The target is a MoaD/ThiS family protein from a Gammaproteobacteria bacterium.

Target sequence: MARVFIPDHLASVTDNVREVEVMASTFRELVQKLDERFPGAAEAIMGKVAVAIDGDIIHDPFLDPLEADSEVHFLHRIEGG

Starting antibody Fv, numbered sequentially along each chain: VH: EVQLVQSGAEVKKPGASVKVSCKASGYNFDFNFLYWVRQAPGQGLEWIGEIFALYSSTNFNEKFKSRATLTVDTSTSTAYLELSSLRSEDTAVYYCARLFSVPYWGQGTLVTVSS VL: DIQMTQSPSSLSASVGDRVTITCKASQNVDDYLAWFQQKPGKAPKGLIRSASTLLSGVPSRFSGSGSGTDFTLTISSLQPEDFATYYCQQHDNGRVTFGQGTKVEIK

The predicted pose of the binder on its target:
């Protein structure tokens, strides 16, 4: 199960759930499953936040593989953009 | 309001191809998954595949993988299903849909394959 | 591949009856299960997402329960407009599978 950490600016989409476990083998599948659980999550995530997978900041993660215990962080996008 | 408006009915011969369109409105098409599902006469629902519009990233039911192509035109918020090498058993109503969290189905497109 | 088996394949019921439809997955799908209603000649309509969450505009007589492999759709008091075919649907490993459907007919 990948461990997903939800930052403050996405908390309203997840009804203040800040950590969730998701069975996914790619970031694409992770986004799809988050959107199923939390309506609007795919739109809120894609193109709006930075992503760290196992500590590495990934520019285009969509098909990036995940391991069974991967840690996924959605990072703050710097205001001013 | 979410709307998915599909192209009209098609009649095809075996061996031909068909391309069904699905025009989306009322939501952010680019950042969403769109699903294609068919229903043969008197039968249940069968998933064909899905596409994430922004990257044109697809996932298919293995049954259709060699014959189905999913594409999008993000400038018109329109999705396409192309199915090649048609057979009589491909006669069905084909739906585009959003599933799961905000489910919404197009009106369906009847494709008839007859010799 | 995950198989979804619905029971029963059809049933006859009267207005006011409590109707129960089951869906069994061949593998654990957690709560990634939805229920749909389809009337003849029409596209399916969503009822339940995430096993038990009622979609907006769906009457409260519909409810869903279960997790893992065993799921149930219940109609607490059947109405004339509820005579339709019902499908369960799951999503796992990027694949979507529908149950075979359950036709609910007027007795």
């Amino acid at each position: 199960m990948a461990r997903v950490f939800i930052p403050d600016h996405l908390a309203s989409v997840t009804d203040n759930v800040r950590e969730v476990e998701v069975m996914a083998s790619t970031f694409r599948e992770l986004v799809q499953k988050l959107d199923e659980r939390f309506p609007g999550a795919a739109e809120a995530i894609m193109g709006k936040v930075a992503v760290a997978i196992d500590g590495d900041i990934i520019h285009d993660p969509f098909l990036d593989p995940l391991e069974a215990d991967s840690e996924v962080h959605f990072l703050h996008r710097i205001e001013g953009g | 309001e979410v709307q998915l408006v599909q192209s009209g009915a098609e009649v095809k011969k075996p061996g031909a191809s068909v391309k069904v369109s699905c025009k989306a409105s009322g939501y952010n098409f680019d950042f969403n998954f769109l699903y294609w599902v068919r229903q043969a006469p008197g039968q249940g629902l069968e998933w064909i595949g899905e596409i994430f519009a922004l990257y044109s990233s697809t996932n298919f039911n293995e049954k259709f993988k060699s014959r189905a192509t999913l594409t999008v035109d993000t400038s018109t918020s329109t999705a396409y299903l192309e199915l090649s090498s048609l057979r009589s058993e491909d006669t069905a109503v084909y739906y585009c849909a959003r599933l799961f969290s905000v489910p919404y189905w197009g009106q369906g497109t009847l494709v008839t394959v007859s010799s | 591949d995950i198989q979804m088996t619905q029971s029963p394949s059809s049933l006859s019921a009267s207005v006011g009856d409590r109707v129960t439809i089951t869906c069994k997955a061949s593998q654990n799908v957690d709560d990634y299960l939805a229920w749909f209603q389809q009337k003849p000649g029409k596209a399916p309509k969503g009822l339940i997402r995430s096993a038990s969450t009622l979609l907006s505009g769906v009457p409260s007589r519909f409810s869903g329960s279960g997790s893992g492999t065993d799921f149930t759709l219940t109609i607490s008091s059947l109405q004339p407009e509820d005579f339709a075919t019902y499908y369960c649907q799951q999503h796992d490993n990027g694949r979507v599978t529908f149950g075979q459907g359950t036709k609910v007919e007027i007795k």

All structures and outcomes here come from computed predictions of the interface, and no affinity has been measured.

The first variant pairs Phe33Gln in the heavy chain (H:) with Asn93Tyr in the light chain (L:), and is expected to be a much weaker binder than the starting design, the initial incumbent. In that design, H:Phe33 rests against Arg28 and Gln32 (unprefixed residues are the target's), and the backbone of L:Asn93 hydrogen-bonds to Glu29. The variant cannot be placed reliably on the target. Trading a flat, nonpolar ring for an amide may cost packing, though the tyrosine could also be responsible.

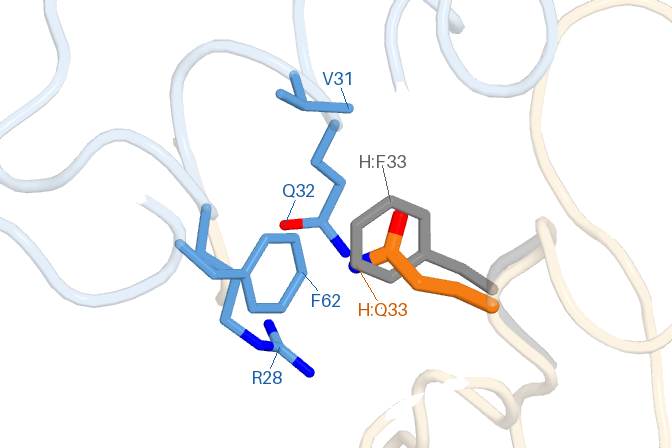
H:Phe33Gln near Arg28, Val31, Gln32 and Phe62, overlaid on the incumbent's pose, with the old side chain gray, the new one orange and target residues blue. The close-ups each come from a single predicted structure, whose polar contacts are dashed; the text goes by what most predictions agree on, which may be fewer bonds.

Together, H:Asn28Tyr, H:Phe33Thr and H:Tyr35His are predicted to weaken binding greatly. In the incumbent, H:Asn28 hydrogen-bonds to Glu43 and H:Tyr35 to Gln32. Histidine may be too short to replace the tyrosine, and threonine offers far less surface than the H:Phe33 ring. No dependable pose emerges to test either idea.

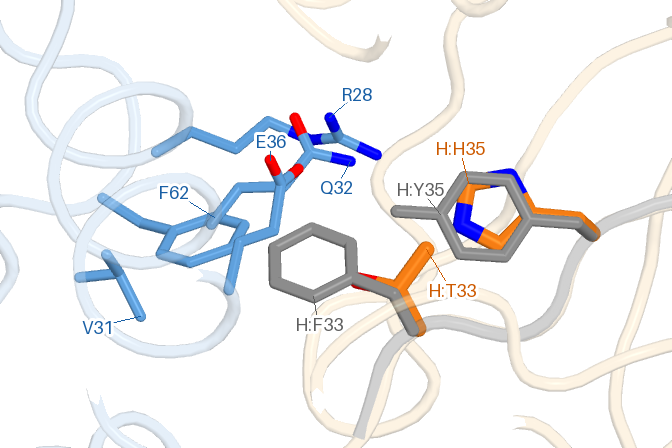
H:Phe33Thr and H:Tyr35His overlaid on the incumbent's pose, near Arg28, Gln32 and Glu36.

With H:Phe33Trp and H:Phe52Ile, the Fv is expected to be a far weaker binder. The tryptophan keeps Arg28 and reaches Val31, Met46 and Phe62, but leaves Gln32. The isoleucine touches Met46 and Phe62, as H:Phe52 does. Elsewhere some contacts form, but H:Ser57 loses its hydrogen bonds to Arg28 and H:Asn28 its bond to Glu43. The larger ring may shift the binder enough to disturb these polar pairings.

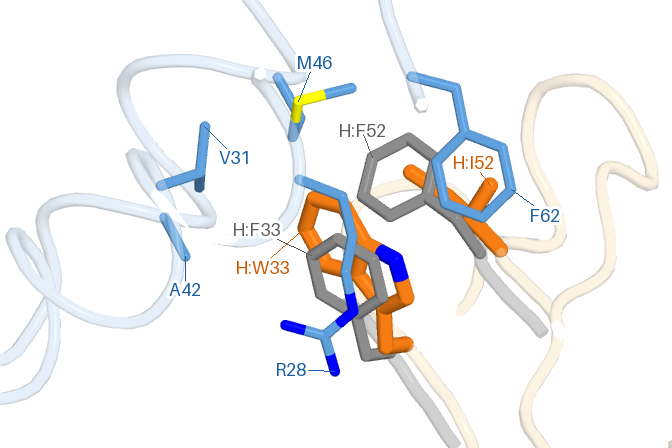
H:Phe33Trp and H:Phe52Ile near Arg28, Val31, Met46 and Phe62, with the incumbent overlaid on the variant's pose.

Combining H:Phe100Arg with L:Asp30Trp is predicted to weaken binding sharply. H:Phe100, in CDR-H3, lies against Glu36, while L:Asp30 only grazes Met1. Arginine might seem a natural partner for a glutamate, but a charged group is costly to bury unless it pairs precisely. The variant's placement is too uncertain to separate that possibility from the effect of the bulky tryptophan.

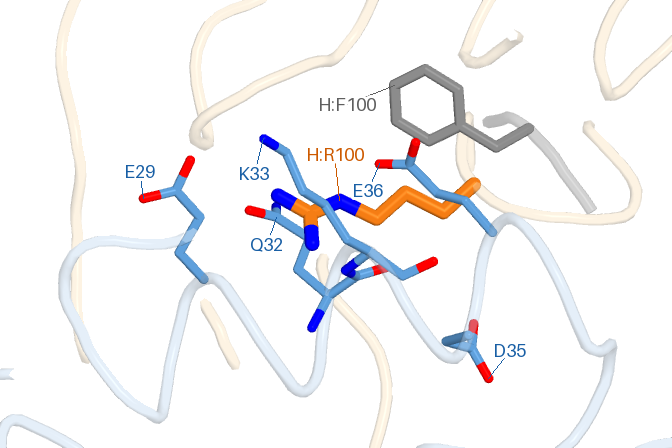
H:Phe100Arg overlaid on the incumbent's pose, near Gln32, Asp35 and Glu36.

A variant carrying H:Glu50Gln and H:Thr58Tyr is expected to be a much weaker binder. H:Glu50 forms a salt bridge with Arg28 and a hydrogen bond with Gln32, whereas H:Thr58 merely brushes Arg28. Glutamine has nearly the shape of glutamate but no charge, so losing the salt bridge is a plausible cause. This remains an inference, since the tyrosine is also new and no trustworthy complex is obtained.

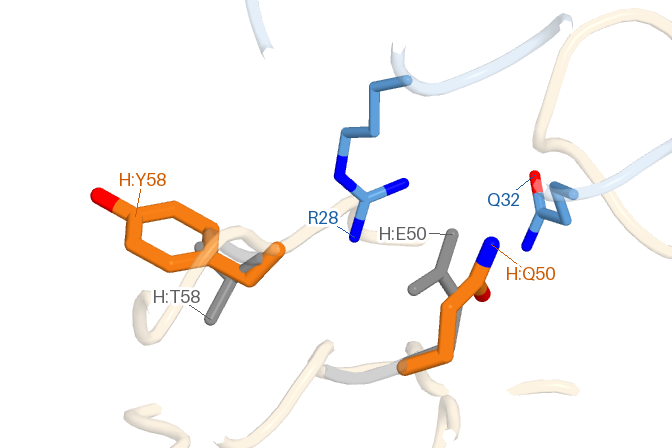
H:Glu50Gln and H:Thr58Tyr beside Arg28 and Gln32, overlaid on the incumbent's pose.

In the light chain, L:Tyr32Arg with L:Gly94Ser is predicted to weaken binding severely. L:Tyr32 lies along Lys33 and Glu36 and hydrogen-bonds to Arg37. An arginine here would bring positive charge close to Lys33 and Arg37. L:Gly94 sits just within reach of Glu29 and Gln32, where there may be little room for a side chain. The modelling settles on no clear pose.

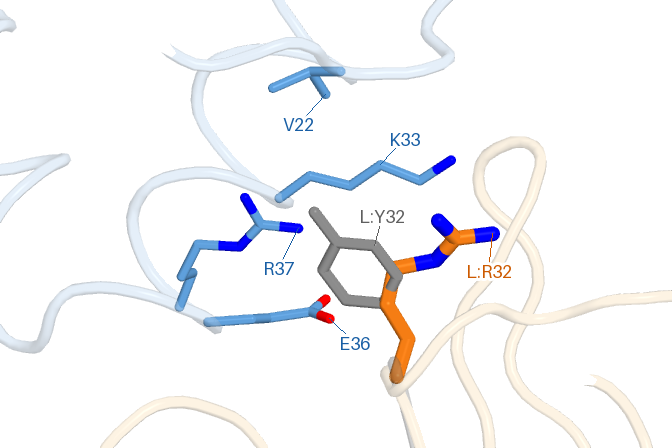
L:Tyr32Arg near Lys33, Glu36 and Arg37, overlaid on the incumbent's pose.

H:Asn28Trp and H:Asn59Phe give what is expected to be a far weaker binder. The first change removes the amide that hydrogen-bonds to Glu43, and the second puts a ring where asparagine only skims Arg28. Both swap a small polar group for a large aromatic one, but without a reliable pose the cause stays open.

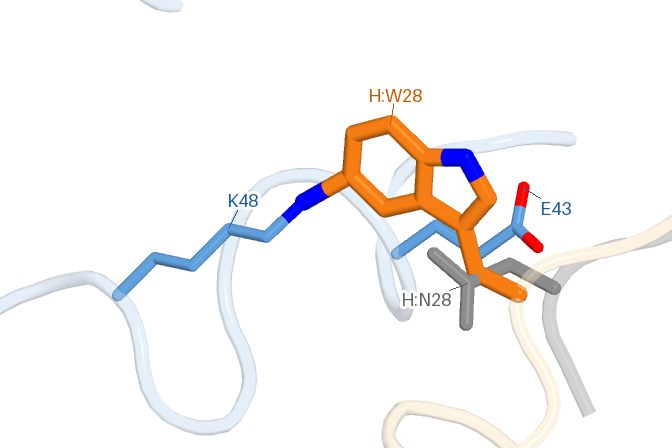
H:Asn28Trp with the target's Glu43 and Lys48.

The pairing of H:Ser57Asp and H:Phe100Leu is predicted to weaken binding. The aspartate stays against Phe62 and replaces the serine's hydrogen bonds to Arg28 with a salt bridge. The leucine touches Gln32 and Asp35 instead of Glu36. Meanwhile H:Tyr55 loses Met46, and L:Arg49 its hydrogen bond to the Arg37 backbone. Since H:Glu50 already pairs with Arg28, another acid may add too little to repay the cost of shedding its water.

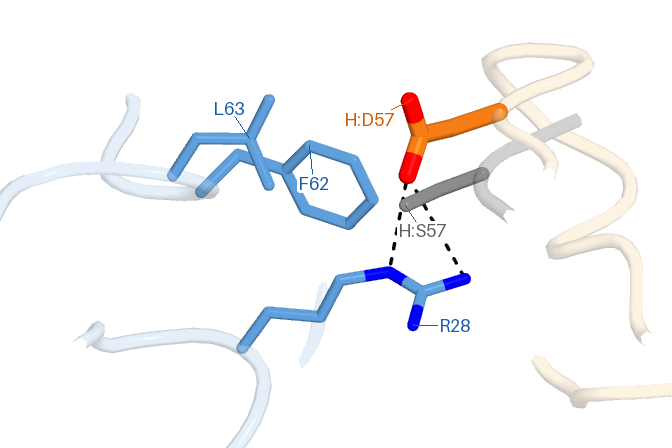
H:Ser57Asp among Arg28, Phe62 and Leu63.

H:Tyr55Gly together with H:Asn59Arg is predicted to leave binding about the same, so the incumbent stays. Glycine gives up the tyrosine's contacts with Met46 and Phe62. The arginine lies more fully against Arg28 than asparagine does, despite their like charges. Either the new packing offsets the loss, or neither position contributes much in this design.

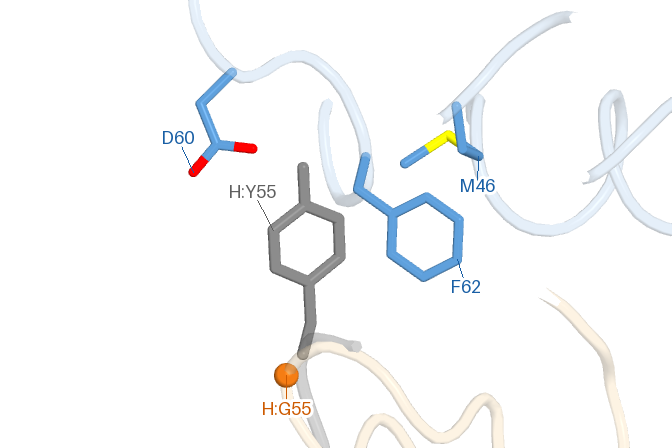
H:Tyr55Gly with Met46, Asp60 and Phe62.

With H:Ile51Glu and H:Phe100Leu, the variant is expected to be neither a stronger nor a weaker binder, and it is set aside. Heavy-chain residue 51 hardly reaches Arg28 in either form, so the acid gains no salt bridge. The leucine meets Gln32 rather than Glu36, and H:Ser101 trades a hydrogen bond with Asp35 for one with Glu36. Leucine thus looks tolerable here, which casts suspicion on H:Ser57Asp in the earlier pairing.

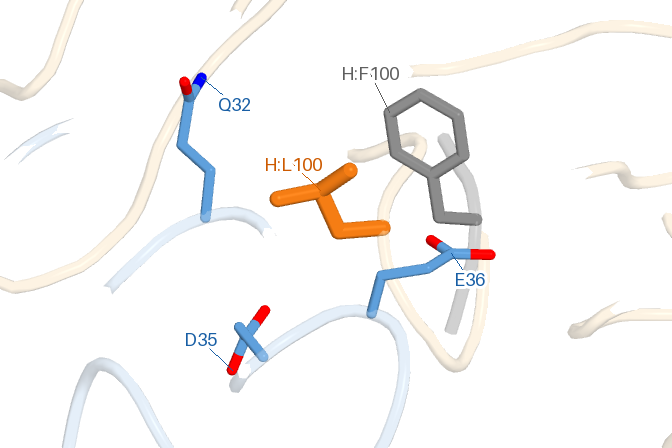
H:Phe100Leu beside Gln32, Asp35 and Glu36.

The combination of H:Phe31Tyr, H:Phe100Leu and L:Ser50Thr is predicted to strengthen binding, and it becomes the incumbent. The tyrosine keeps the ring's contacts with Glu43 and Met46 and extends to Gly47. The leucine now spans Gln32 and Glu36. Threonine, a methyl group larger than serine, settles against Glu36 and Arg37, which the serine only grazes. These small gains in fit may outweigh the hydrogen bond that H:Ser101 loses to the Asp35 backbone, although no single change can take the credit.

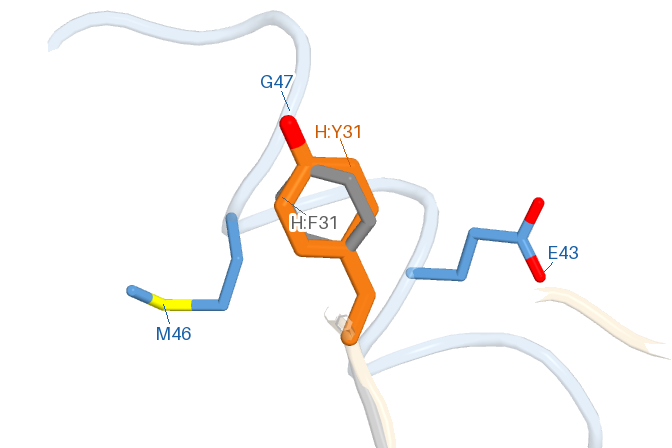
H:Phe31Tyr next to Glu43, Met46 and Gly47.

Adding H:Ala53Pro and H:Val102Gly is expected to make a stronger binder, and both changes are carried forward. Neither position touches the target consistently, before or after, so contacts do not explain the gain. Proline restricts a backbone and glycine frees it, which might help CDR-H2 and CDR-H3 adopt their bound shapes.

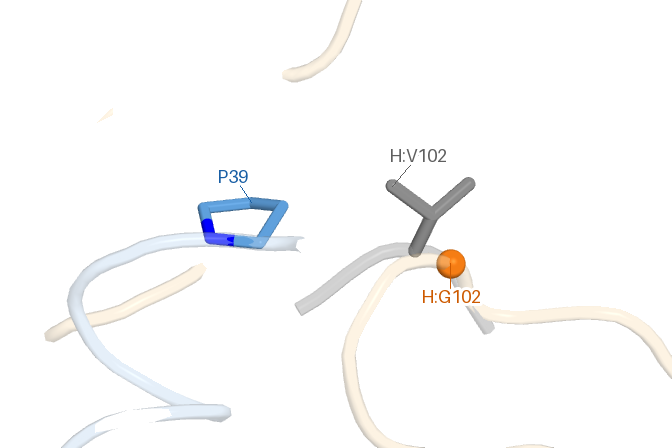
H:Val102Gly with the target's Pro39.

H:Phe33Met with H:Ser57Thr is predicted to weaken binding greatly. In the incumbent, the H:Phe33 ring nestles among Arg28, Val31, Gln32 and Phe62, while H:Ser57 hydrogen-bonds to Arg28 and touches Phe62. Both replacements look conservative, yet the variant finds no convincing pose. Flexible methionine may fill the site less well than a rigid ring, or threonine's branch may crowd its neighbors.

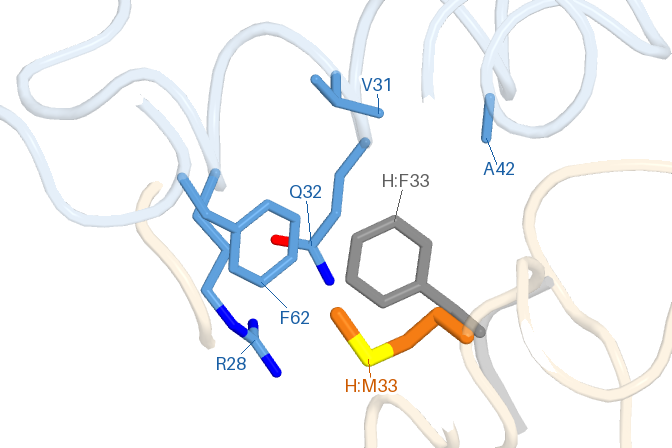
H:Phe33Met overlaid on the incumbent's pose, among Arg28, Val31, Gln32, Ala42 and Phe62.

The variant with H:Leu54Lys and H:Asn59Tyr is expected to be a stronger binder and takes over as the incumbent. Heavy-chain residue 54 has no lasting target contact in either form. The tyrosine lies against Arg28 and Leu63, where asparagine offers only a glancing touch, and aromatic rings suit both arginine's flat end and leucine's nonpolar surface. Other contacts shift too: H:Tyr31 leaves Met46 and gains Lys48, H:Asn32 replaces H:Asn28 against Glu43, H:Phe33 reaches Ala42, and H:Phe52 leaves Phe62. The tyrosine is the likelier contributor. If so, the earlier result with H:Asn59Phe may reflect the accompanying H:Asn28Trp, or the missing hydroxyl.

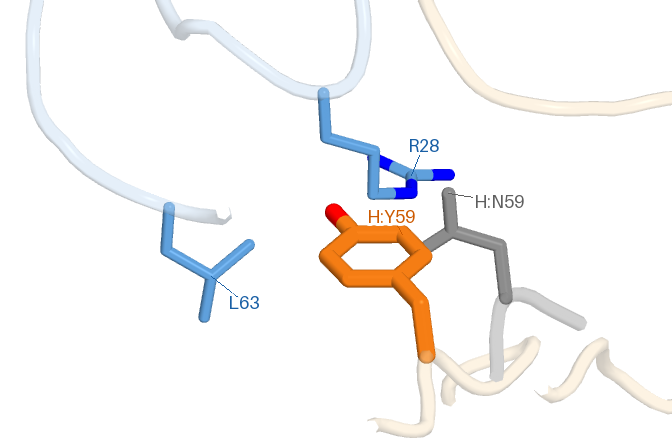
H:Asn59Tyr with Arg28 and Leu63.

Making H:Tyr31Phe and H:Ser57Asp is predicted to weaken binding substantially. The phenylalanine keeps Gly47 but exchanges Lys48 for Met46. H:Ser57, which in this incumbent simply touches Phe62, becomes an aspartate that again bridges to Arg28, and L:Asp31 gains a salt bridge with Arg37. However, H:Asn32 loses its hold on Glu43, including a hydrogen bond, and H:Phe33 loses Ala42. New charge pairs apparently do not make up for the poorer fit around Ala42 and Glu43.

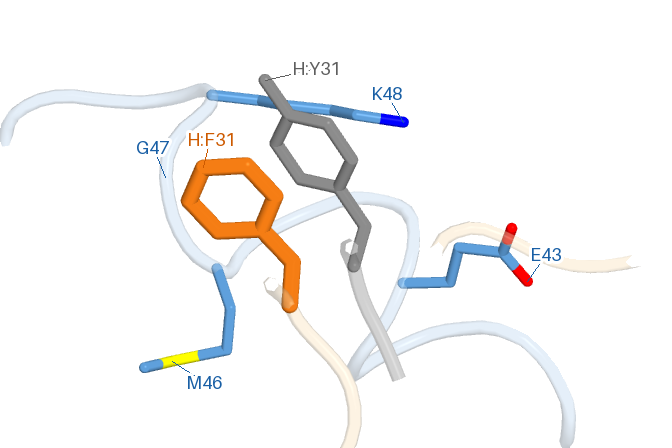
H:Tyr31Phe near Glu43, Met46, Gly47 and Lys48.

With H:Ser57Asn and H:Ser101Gly, the Fv is expected to be a much weaker binder. The asparagine preserves the contact with Phe62. H:Ser101 hydrogen-bonds to Asp35 and to the Gly40 backbone, whereas glycine makes no steady contact. H:Asn28 regains Glu43, but H:Tyr31 slips off Gly47, H:Asn32 lies less closely against Glu43, and H:Tyr55 leaves Met46. Removing the serine's anchoring hydroxyl is a plausible cause, though the asparagine may share the blame.

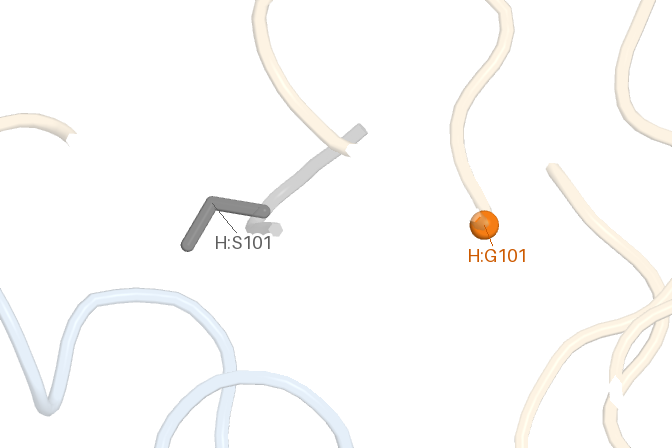
H:Ser101Gly, with the incumbent overlaid on the variant's pose and no target residue close enough to be drawn.

The best design overall is the incumbent carrying H:Phe31Tyr, H:Ala53Pro, H:Leu54Lys, H:Asn59Tyr, H:Phe100Leu, H:Val102Gly and L:Ser50Thr. It is expected to be a much stronger binder than the starting Fv, and its interface is modelled with confidence.

Final sequence: VH: EVQLVQSGAEVKKPGASVKVSCKASGYNFDYNFLYWVRQAPGQGLEWIGEIFPKYSSTYFNEKFKSRATLTVDTSTSTAYLELSSLRSEDTAVYYCARLLSGPYWGQGTLVTVSS VL: DIQMTQSPSSLSASVGDRVTITCKASQNVDDYLAWFQQKPGKAPKGLIRTASTLLSGVPSRFSGSGSGTDFTLTISSLQPEDFATYYCQQHDNGRVTFGQGTKVEIK

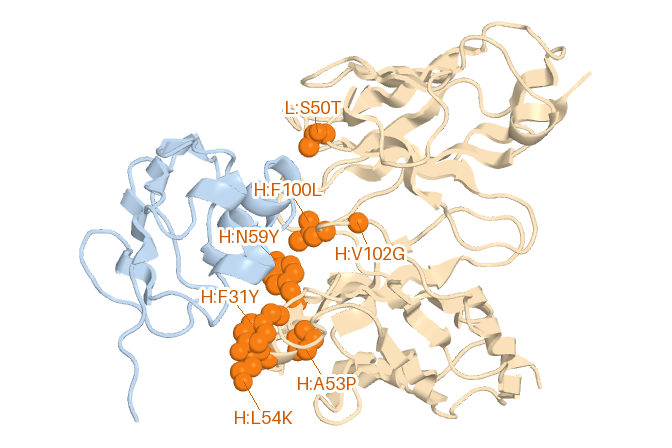
The whole final complex, with the target pale blue, the binder pale orange and the side chains that differ from the start shown as orange spheres.

The predictions favor a binder that meets the target's helix from Arg28 to Arg37 with matching polar groups. H:Glu50 supplies an acid for Arg28 and, with H:Tyr35 and L:His91, hydrogen-bonds to Gln32. L:Asp92 pairs with Lys33, L:Tyr32 covers Lys33 and Glu36 while bonding to Arg37, and the small, polar H:Ser101 holds Asp35 and Gly40. Leucine at H:100 and threonine at L:50 fit against Glu36.

Beside that helix, the models favor aromatic rings. H:Phe33 sits among Val31, Gln32, Ala42, Met46 and Phe62, with H:Phe52 also on Met46. H:Tyr31 reaches Gly47 and Lys48, next to the hydrogen bond from H:Asn32 to Glu43, and H:Tyr59 covers Arg28 and Leu63. H:Tyr55 ends up bonded to Gly47 and Asp60, although an earlier design tolerates its loss.

Because the changes always come in combination, the warnings are provisional. The predictions disfavor replacing H:Phe33 or H:Ser57, neutralizing H:Glu50, removing the H:Ser101 hydroxyl, placing a large ring at H:28, and putting arginine at H:100 or L:32. An extra salt bridge does not guarantee a predicted gain. The favored designs keep the polar core, extend the packing around it and adjust nearby loop residues that do not touch the target.